Engineer: The target is a protein acetyllysine N-acetyltransferase from Pseudomonadota: MIKEEILKIEGLLKESHNIVFLTGAGISTNSGLPDFRSDNGFWKTNKPIMFRDFLNSYQSRRLSWTRNITLNKTLKKIKPNRGHMFVKEILDAKKGCVITQNIDGLHHRSGIQEKKIIEVHGNATKAKCLDCGISLDLEPFHKAIHDDQVTPDCPKCFGLVKVATISFGQPMNMNDFERSKDKIIESDILIVLGSSLQVQPVASLPGFAVQNGKKLIIINKDPTNFDQYAEVCIHEDICNTVAKINI

The starting design is a 66-residue minibinder: QYYSSTESFYASLEIMKQLIKLFGKDRESIESAIEFVEELLENSDLSDEARQIAREFIAYLESLLR

In silico complex, binder last:
């Protein structure tokens, strides 16, 4: 009976002072578009650009920015859902952070402080210098595309700037993953929301938490390999589940 | 520090999954994503582990067409 699980989660939240969330694509499922009239064939016109092609082709770079403009038009039409707001409400009241696999920027838009968000796969609503790693707003790059002008270089180091997501063939930076482990060590509990826990290195974080004596909660529609280690494991819709939790 | 190409490959597949869940659920988009991953399997030096994950991703995409 899910009511017993809900009461156990409420108890675990009450006794915890530092709470880390790990979120994946499942938390954003209920934030989907209300109107689908214009975006048929997205992948047919948006086949992924390999990182090497981005580096070596001006045409590929312009295409990448053009697609990011389209993606961000769509992202602006969606809103944080009850799952994102639940994470925000807890992090307003408790120490901790959210570690997310998601690139949609919805944790930021829910009002969570940037210092409490770790985006291990990057963020489609930001740009990043490939050389110095500084995070940049998209607007100057989108404007250059709209004006049919050359996109700017990094204002700090003149390096090449790309959307802040991981492309096929792009090396991943370890810093956010190491920060994630540090935050878990500081925490009392790890709460997984909407991640299948199949993608390394992020999939190792629940095991790391358990090995370091941290409690684990999993709310994911499908089973995970870590269900047996969780104090509470719920295989239901995230938004419906967290709506039942009294903070 | 940077992760191996295998981890980058997994992150990129997860990003594709997110984009499909949010934007590209129409049949044409899913079919194009399958074609792309099939091209990766044919034209890339992937480990056996990465190939298996890519095949699982194709199966996931095919389930969306049903």

How does it sit?

Analyst: The structures are computed, and every verdict on binding comes from a predicted interface score, not a measurement. The binder's opening loop lies along target residues Pro171 to Met174. Its first helix crosses the target's His121, Ile166 and Ile103, and its first and second helices both meet the target's Trp43 and Phe168.

Engineer: Taking that as the parent sequence, what about phenylalanine in place of both Ala11 and Lys21? In the first helix, Ala11 touches target His121, Ile166 and Met172, and Lys21 touches target Ala25.

Analyst: This variant is far inferior by the score. Phe11 trades target Ile166 for Pro201, Phe21 meets target Leu33, and binder Ser12 loses a hydrogen bond. Crowding at position 11 is plausible, though either change could be responsible.

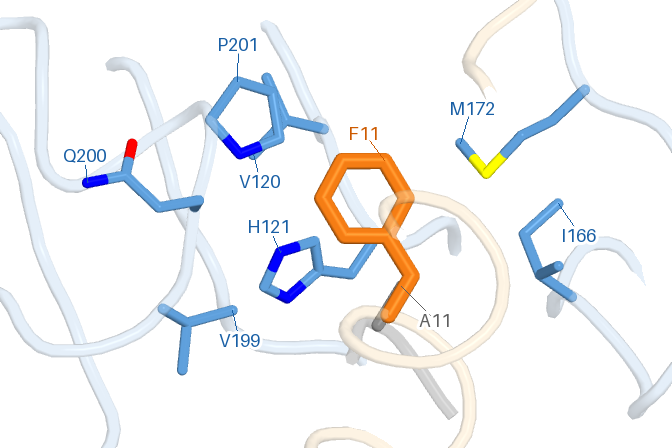
Phenylalanine (orange) in place of Ala11 (gray), with target residues including His121, Ile166 and Met172 in blue. Each close-up shows one of several predicted models, with close polar atoms joined by dashes; only those that persist from model to model count as bonds in the text.

Engineer: In the second helix, Ser29 hydrogen-bonds to the target backbone at Gly41 and Phe42, while Phe36 rests against target Lys47, Pro48 and Phe168. Suppose we put threonine in place of Ser29 and isoleucine in place of Phe36?

Analyst: That is expected to reduce affinity sharply. Thr29 makes neither bond, and Ile36 touches target Trp43 and Pro48 but misses Phe168. Both losses may contribute.

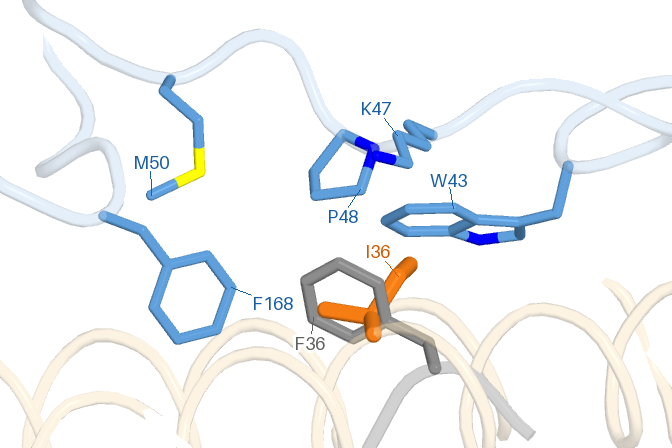
Isoleucine in place of Phe36, near target Trp43, Pro48 and Phe168.

Engineer: How about leucine in place of Gln1, which pairs backbones with target Met174, and serine in place of Glu7, which touches target Pro201 from the first helix?

Analyst: The pair is predicted to be harmless, without benefit. Leu1 loses the bond and meets target Asn175, while Ser7 touches target Met172 and Pro201. The binder's tip seems adaptable.

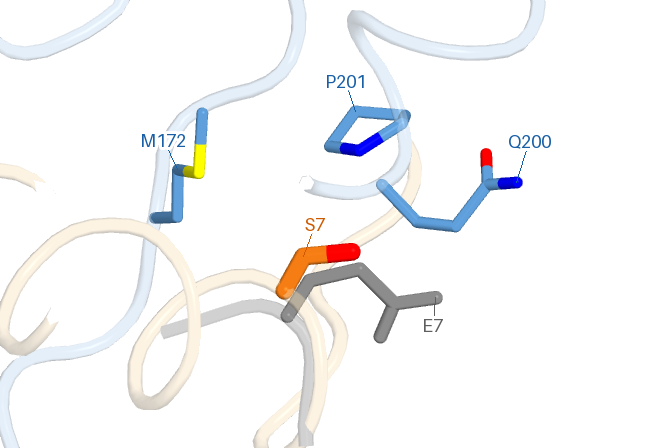
Serine in place of Glu7, with target Met172, Gln200 and Pro201.

Engineer: And leucine in place of Ala11, beside target His121, with tyrosine in place of Phe36, beside target Phe168?

Analyst: The calculation strongly disfavors it and yields no reliable bound arrangement. Leucine may be too large for alanine's space, but the tyrosine's added hydroxyl could also matter.

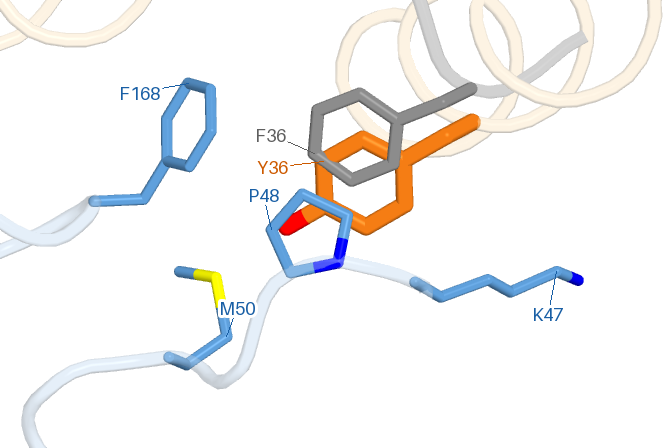
Tyrosine in place of Phe36, with target Lys47, Pro48, Met50 and Phe168.

Engineer: Tyr3, in the opening loop, pairs backbones with target Met172 and contacts Asn173, Met174, Phe177 and Pro201 there. What does leucine in place of Tyr3 do?

Analyst: It comes out about level by the score. Leu3 keeps no lasting hold on the target, so the contacts don't explain the tolerance.

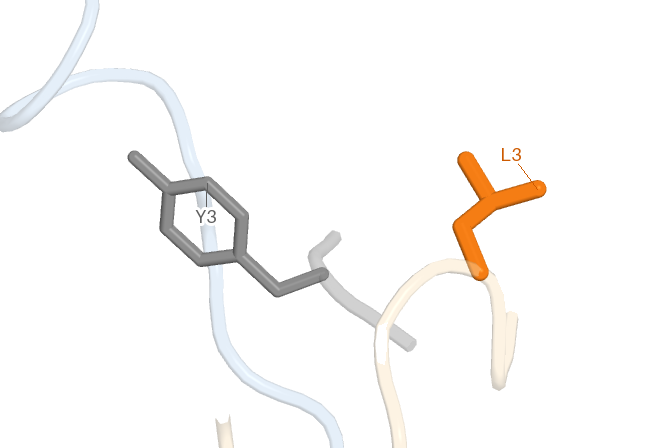
Leucine in place of Tyr3, with the old binder overlaid on the new pose.

Engineer: Consider tyrosine in place of Ala11, next to target His121, plus phenylalanine in place of Asp26, a loop residue that touches target Asn40 and bonds to the backbone of target Gly41.

Analyst: Together they are predicted to diminish binding greatly, and the binder's placement becomes uncertain. Every variant enlarging Ala11 fares badly, which suggests a tight space, although each carries a second change.

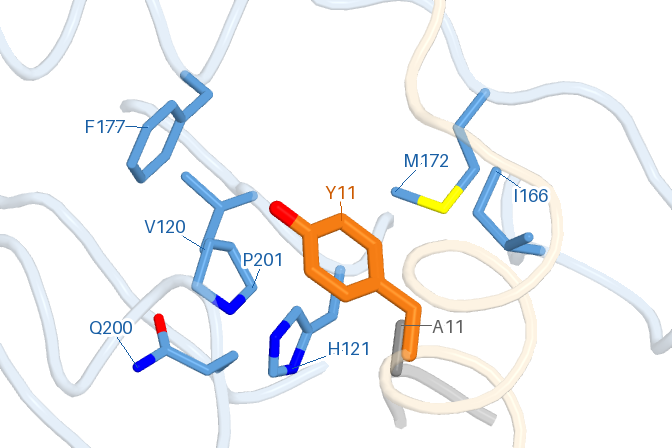
Tyrosine in place of Ala11, among target His121, Ile166 and Met172.

Engineer: Tyr2 lies against target Pro171, Met172 and Asn173. What happens with serine in place of Tyr2?

Analyst: Predicted affinity hardly moves. Ser2 only grazes target Met174, and the opening loop loses both backbone bonds to the target, so that pairing appears dispensable here.

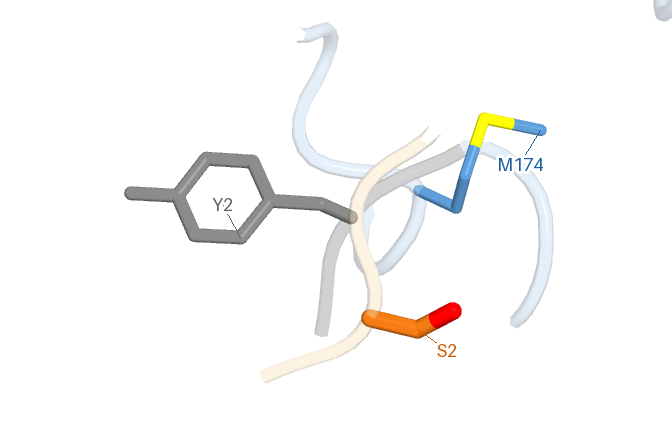
Serine in place of Tyr2, near target Met174, with the old binder overlaid on the new pose.

Engineer: Ser12, in the first helix, hydrogen-bonds to the target backbone at Ile166, Ser167 and Phe168, and loop residue Gly24 just brushes target Trp43. What of tyrosine in place of Ser12 with valine in place of Gly24?

Analyst: By the score, that variant is far inferior. Tyr12 touches target Pro48, Ser167 and Phe168 without those bonds, and Val24 finds no stable partner. Binder Leu13, Met16 and Phe36 all lose target Phe168, so the new ring may be disrupting that cluster, though its effect isn't isolated.

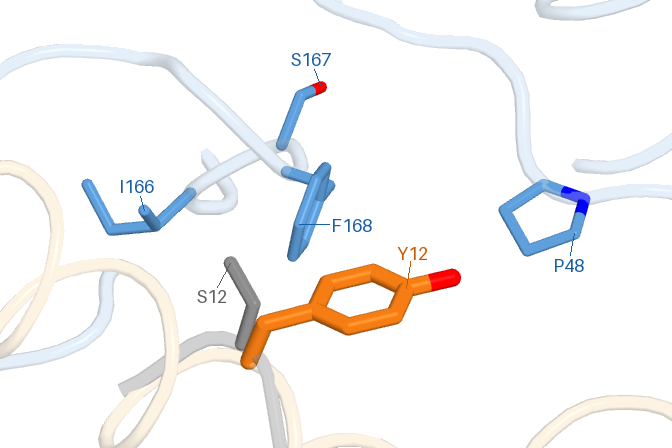
Tyrosine in place of Ser12, with target Pro48, Ile166, Ser167 and Phe168.

Engineer: One helical turn earlier, Ser8 bonds to the backbone of target Gln170. What about tyrosine in place of Ser8?

Analyst: This change alone is predicted to be very harmful, leaving no dependable pose. Probably the helix runs too close to the target loop to admit a ring.

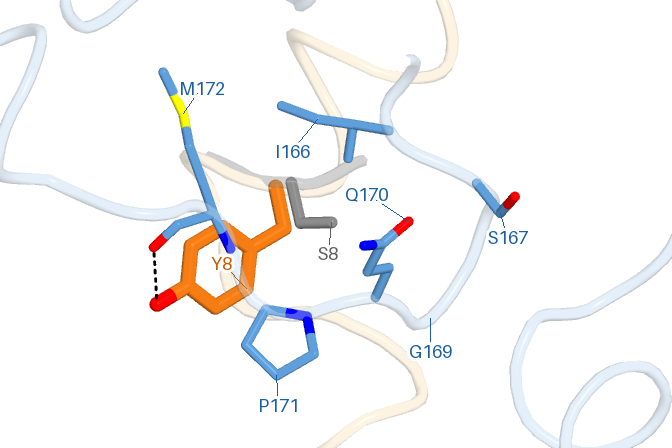
Tyrosine in place of Ser8, beside target Gly169, Gln170 and Pro171.

Engineer: Met16, in the first helix, touches target Trp43 and Phe168, and Phe23, just beyond it, touches target Leu71 and Thr74. How do valine in place of Met16 and proline in place of Phe23 fare?

Analyst: They are heavily disfavored by the calculation, which cannot place the binder with confidence. Valine has less reach and proline restricts the backbone, so either might spoil the hydrophobic fit.

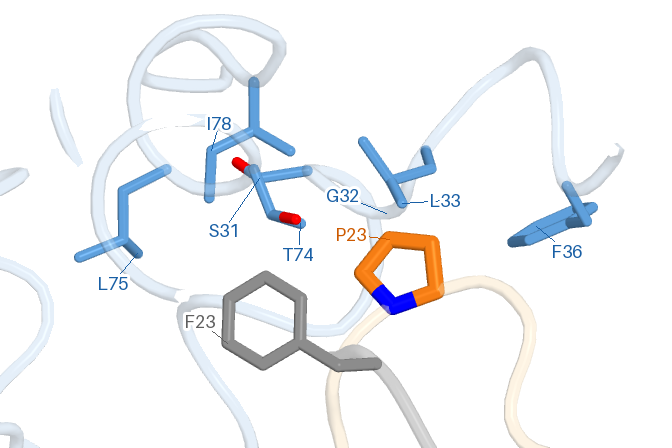
Proline in place of Phe23, overlaid on the earlier pose, near target Leu33, Thr74 and Leu75.

Engineer: Back beside target Pro171 to Asn173, what about phenylalanine in place of Tyr2?

Analyst: It is predicted to be harmless, but no improvement. Phe2 retains only target Pro171, so the hydroxyl and the other contacts seem to add little.

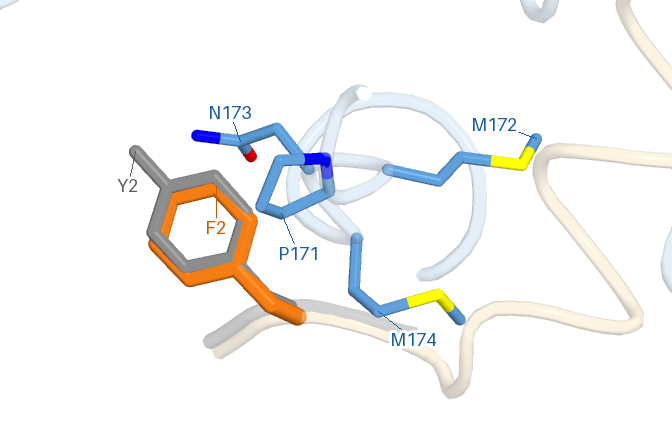
Phenylalanine in place of Tyr2, along target Pro171 to Met174.

Engineer: Ser32, in the second helix, touches target Trp43 and Lys44. And methionine in place of Ser32?

Analyst: The calculation has no real preference. Met32 keeps target Trp43 and exchanges Lys44 for Lys47, suggesting room for a flexible side chain but little reward.

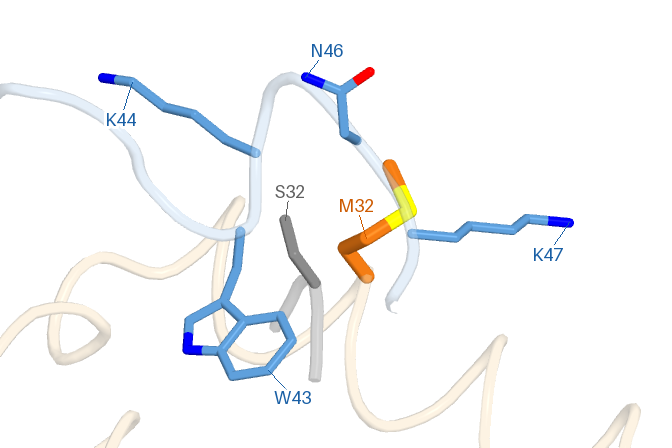
Methionine in place of Ser32, with target Trp43, Lys44 and Lys47.

Engineer: Further along that helix, Leu40 sits against target Met50 and Phe168. What does methionine in place of Leu40 give?

Analyst: It is expected to reduce affinity. Met40 has the same partners, while binder Phe36 loses target Lys47. Branched leucine may fit this patch more snugly.

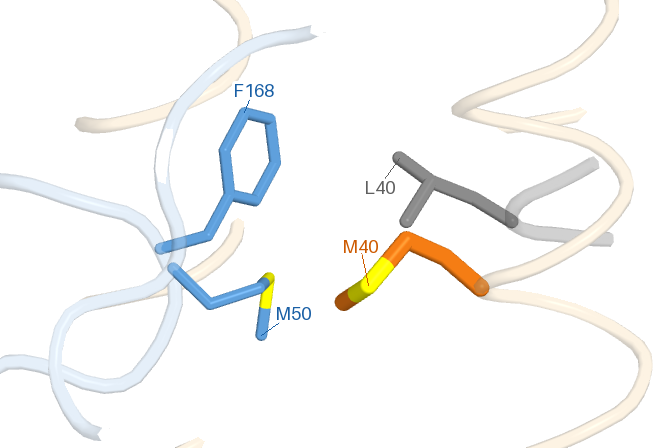
Methionine in place of Leu40, with target Met50 and Phe168.

Engineer: What about glutamine in place of Tyr2, whose ring lies by target Pro171?

Analyst: Expected binding stays about the same. The loop slips by one residue, so binder Gln2 and Ser4 now pair backbones with target Met174 and Met172. Such bonds need no particular side chain, which may explain the tolerance.

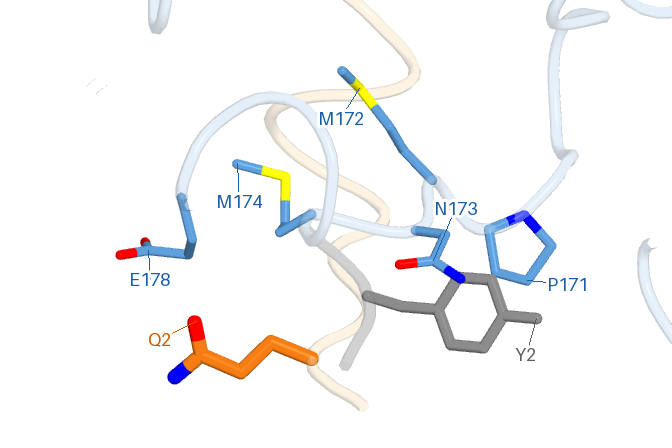
Glutamine in place of Tyr2, near target Pro171, Met172 and Met174.

Engineer: Binder Ser44, in the loop after the second helix, has no consistent target contact. Suppose we put glutamate in place of Ser44?

Analyst: That is predicted to boost binding, and it joins the parent sequence as the first change kept. Glu44 forms a salt bridge with target Arg52. Its length and negative charge probably engage a partner that serine cannot reach.

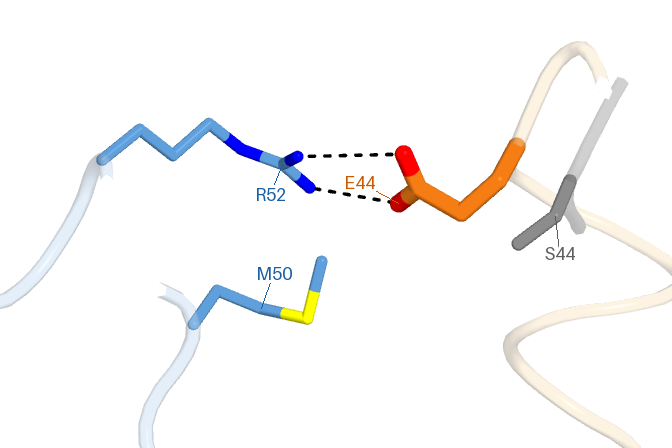
Glutamate in place of Ser44, with target Met50 and Arg52.

Engineer: In this parent sequence, Ile15 of the first helix contacts target Ile103, His121, Thr165 and Ile166. What about asparagine in place of Ile15?

Analyst: The variant is superior by the score and is carried forward. Asn15 still touches target Ile103 and hydrogen-bonds to the backbone of target His121. Binder Gln18 also swaps its bond to target Gln101 for one to Asp104. The site looks hydrophobic, but an amide apparently gains by satisfying a backbone group that isoleucine cannot.

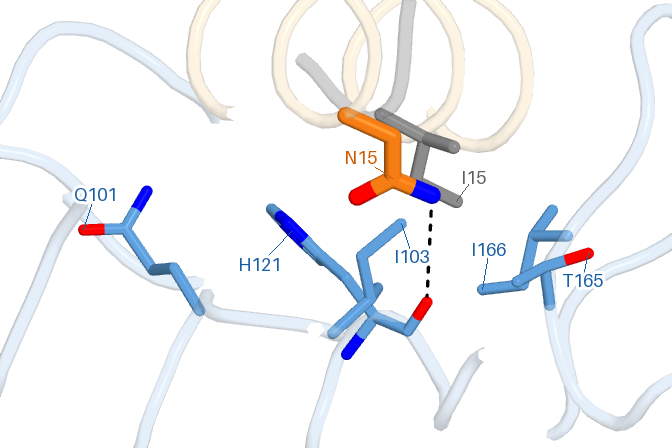
Asparagine in place of Ile15, among target Ile103, His121 and Ile166.

Engineer: How about phenylalanine in place of Tyr3, which lies against target Met174, Phe177 and Pro201, together with arginine in place of Tyr10, which touches target Val199 from the first helix?

Analyst: The calculation favors the pair, and both enter the parent sequence. Phe3 keeps tyrosine's contacts and adds target Gln200, while Arg10 stays on target Val199. Binder Ser8 shifts its bond from target Gln170 to Met172. Losing the hydroxyl may suit this largely nonpolar patch, but neither change can be credited alone.

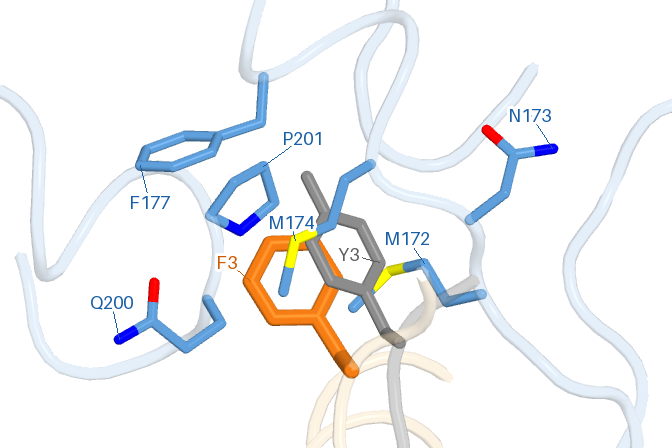
Phenylalanine in place of Tyr3, with target Met174, Phe177, Gln200 and Pro201.

Engineer: And leucine in place of Phe3, on that same patch?

Analyst: It is predicted to be harmful, so Phe3 stays. Leu3 holds the backbone bond but loses target Asn173, Phe177 and Gln200. Since leucine matches tyrosine in the starting design, phenylalanine may fit better than either, though the surrounding sequence also differs.

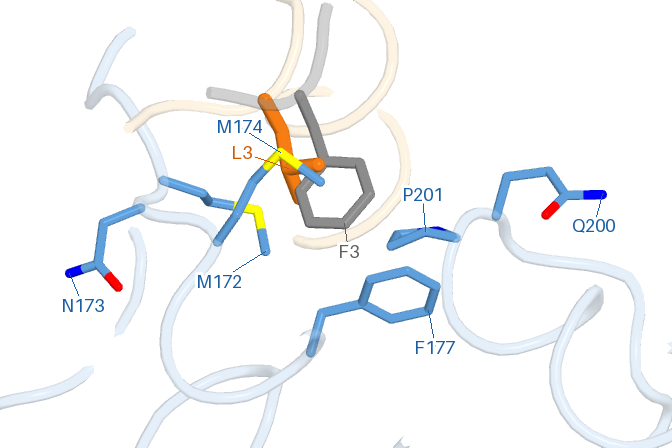
Leucine in place of Phe3, with target Met172, Phe177 and Pro201.

Engineer: Which design is best overall?

Analyst: The one combining Phe3, Arg10, Asn15 and Glu44: QYFSSTESFRASLENMKQLIKLFGKDRESIESAIEFVEELLENEDLSDEARQIAREFIAYLESLLR

It is far superior to the start by the score, and its interface is predicted with confidence.

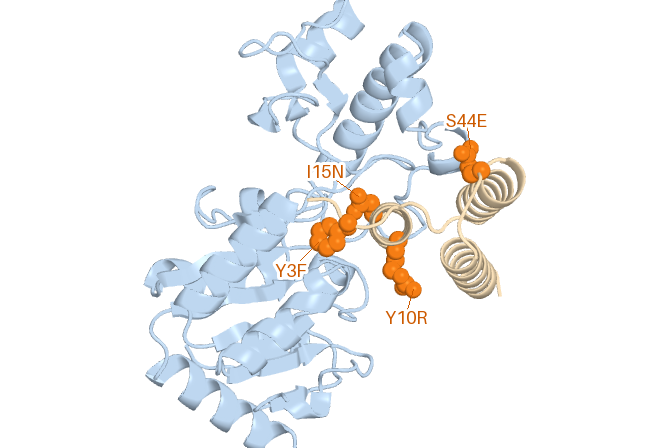
The final complex, with the target pale blue, the binder pale orange and side chains that differ from the start as orange spheres.

Engineer: So what does this target want from a binder?

Analyst: The predictions favor small residues where the first helix runs close to the target: Ser8 and Ser12 for backbone hydrogen bonds, and Ala11 for fit. Only at position 8 is the cost of bulk seen in isolation. They also favor keeping binder Met16, Phe36 and Leu40 as a hydrophobic cluster around target Phe168, Phe23 against target Leu71, and Asp26 and Ser29 bonded to target Gly41. Apart from Leu40, that evidence comes from paired changes.

Beyond that, they prefer an amide at binder position 15 for the backbone of target His121, an acid at 44 for target Arg52, and phenylalanine at 3 together with arginine at 10. Binder positions 1, 2, 7 and 32 look tolerant. The things to avoid, by these predictions, are large side chains at 8, 11 and 12, lost hydrogen bonds from the helices to the target backbone, and a looser fit around target Phe168.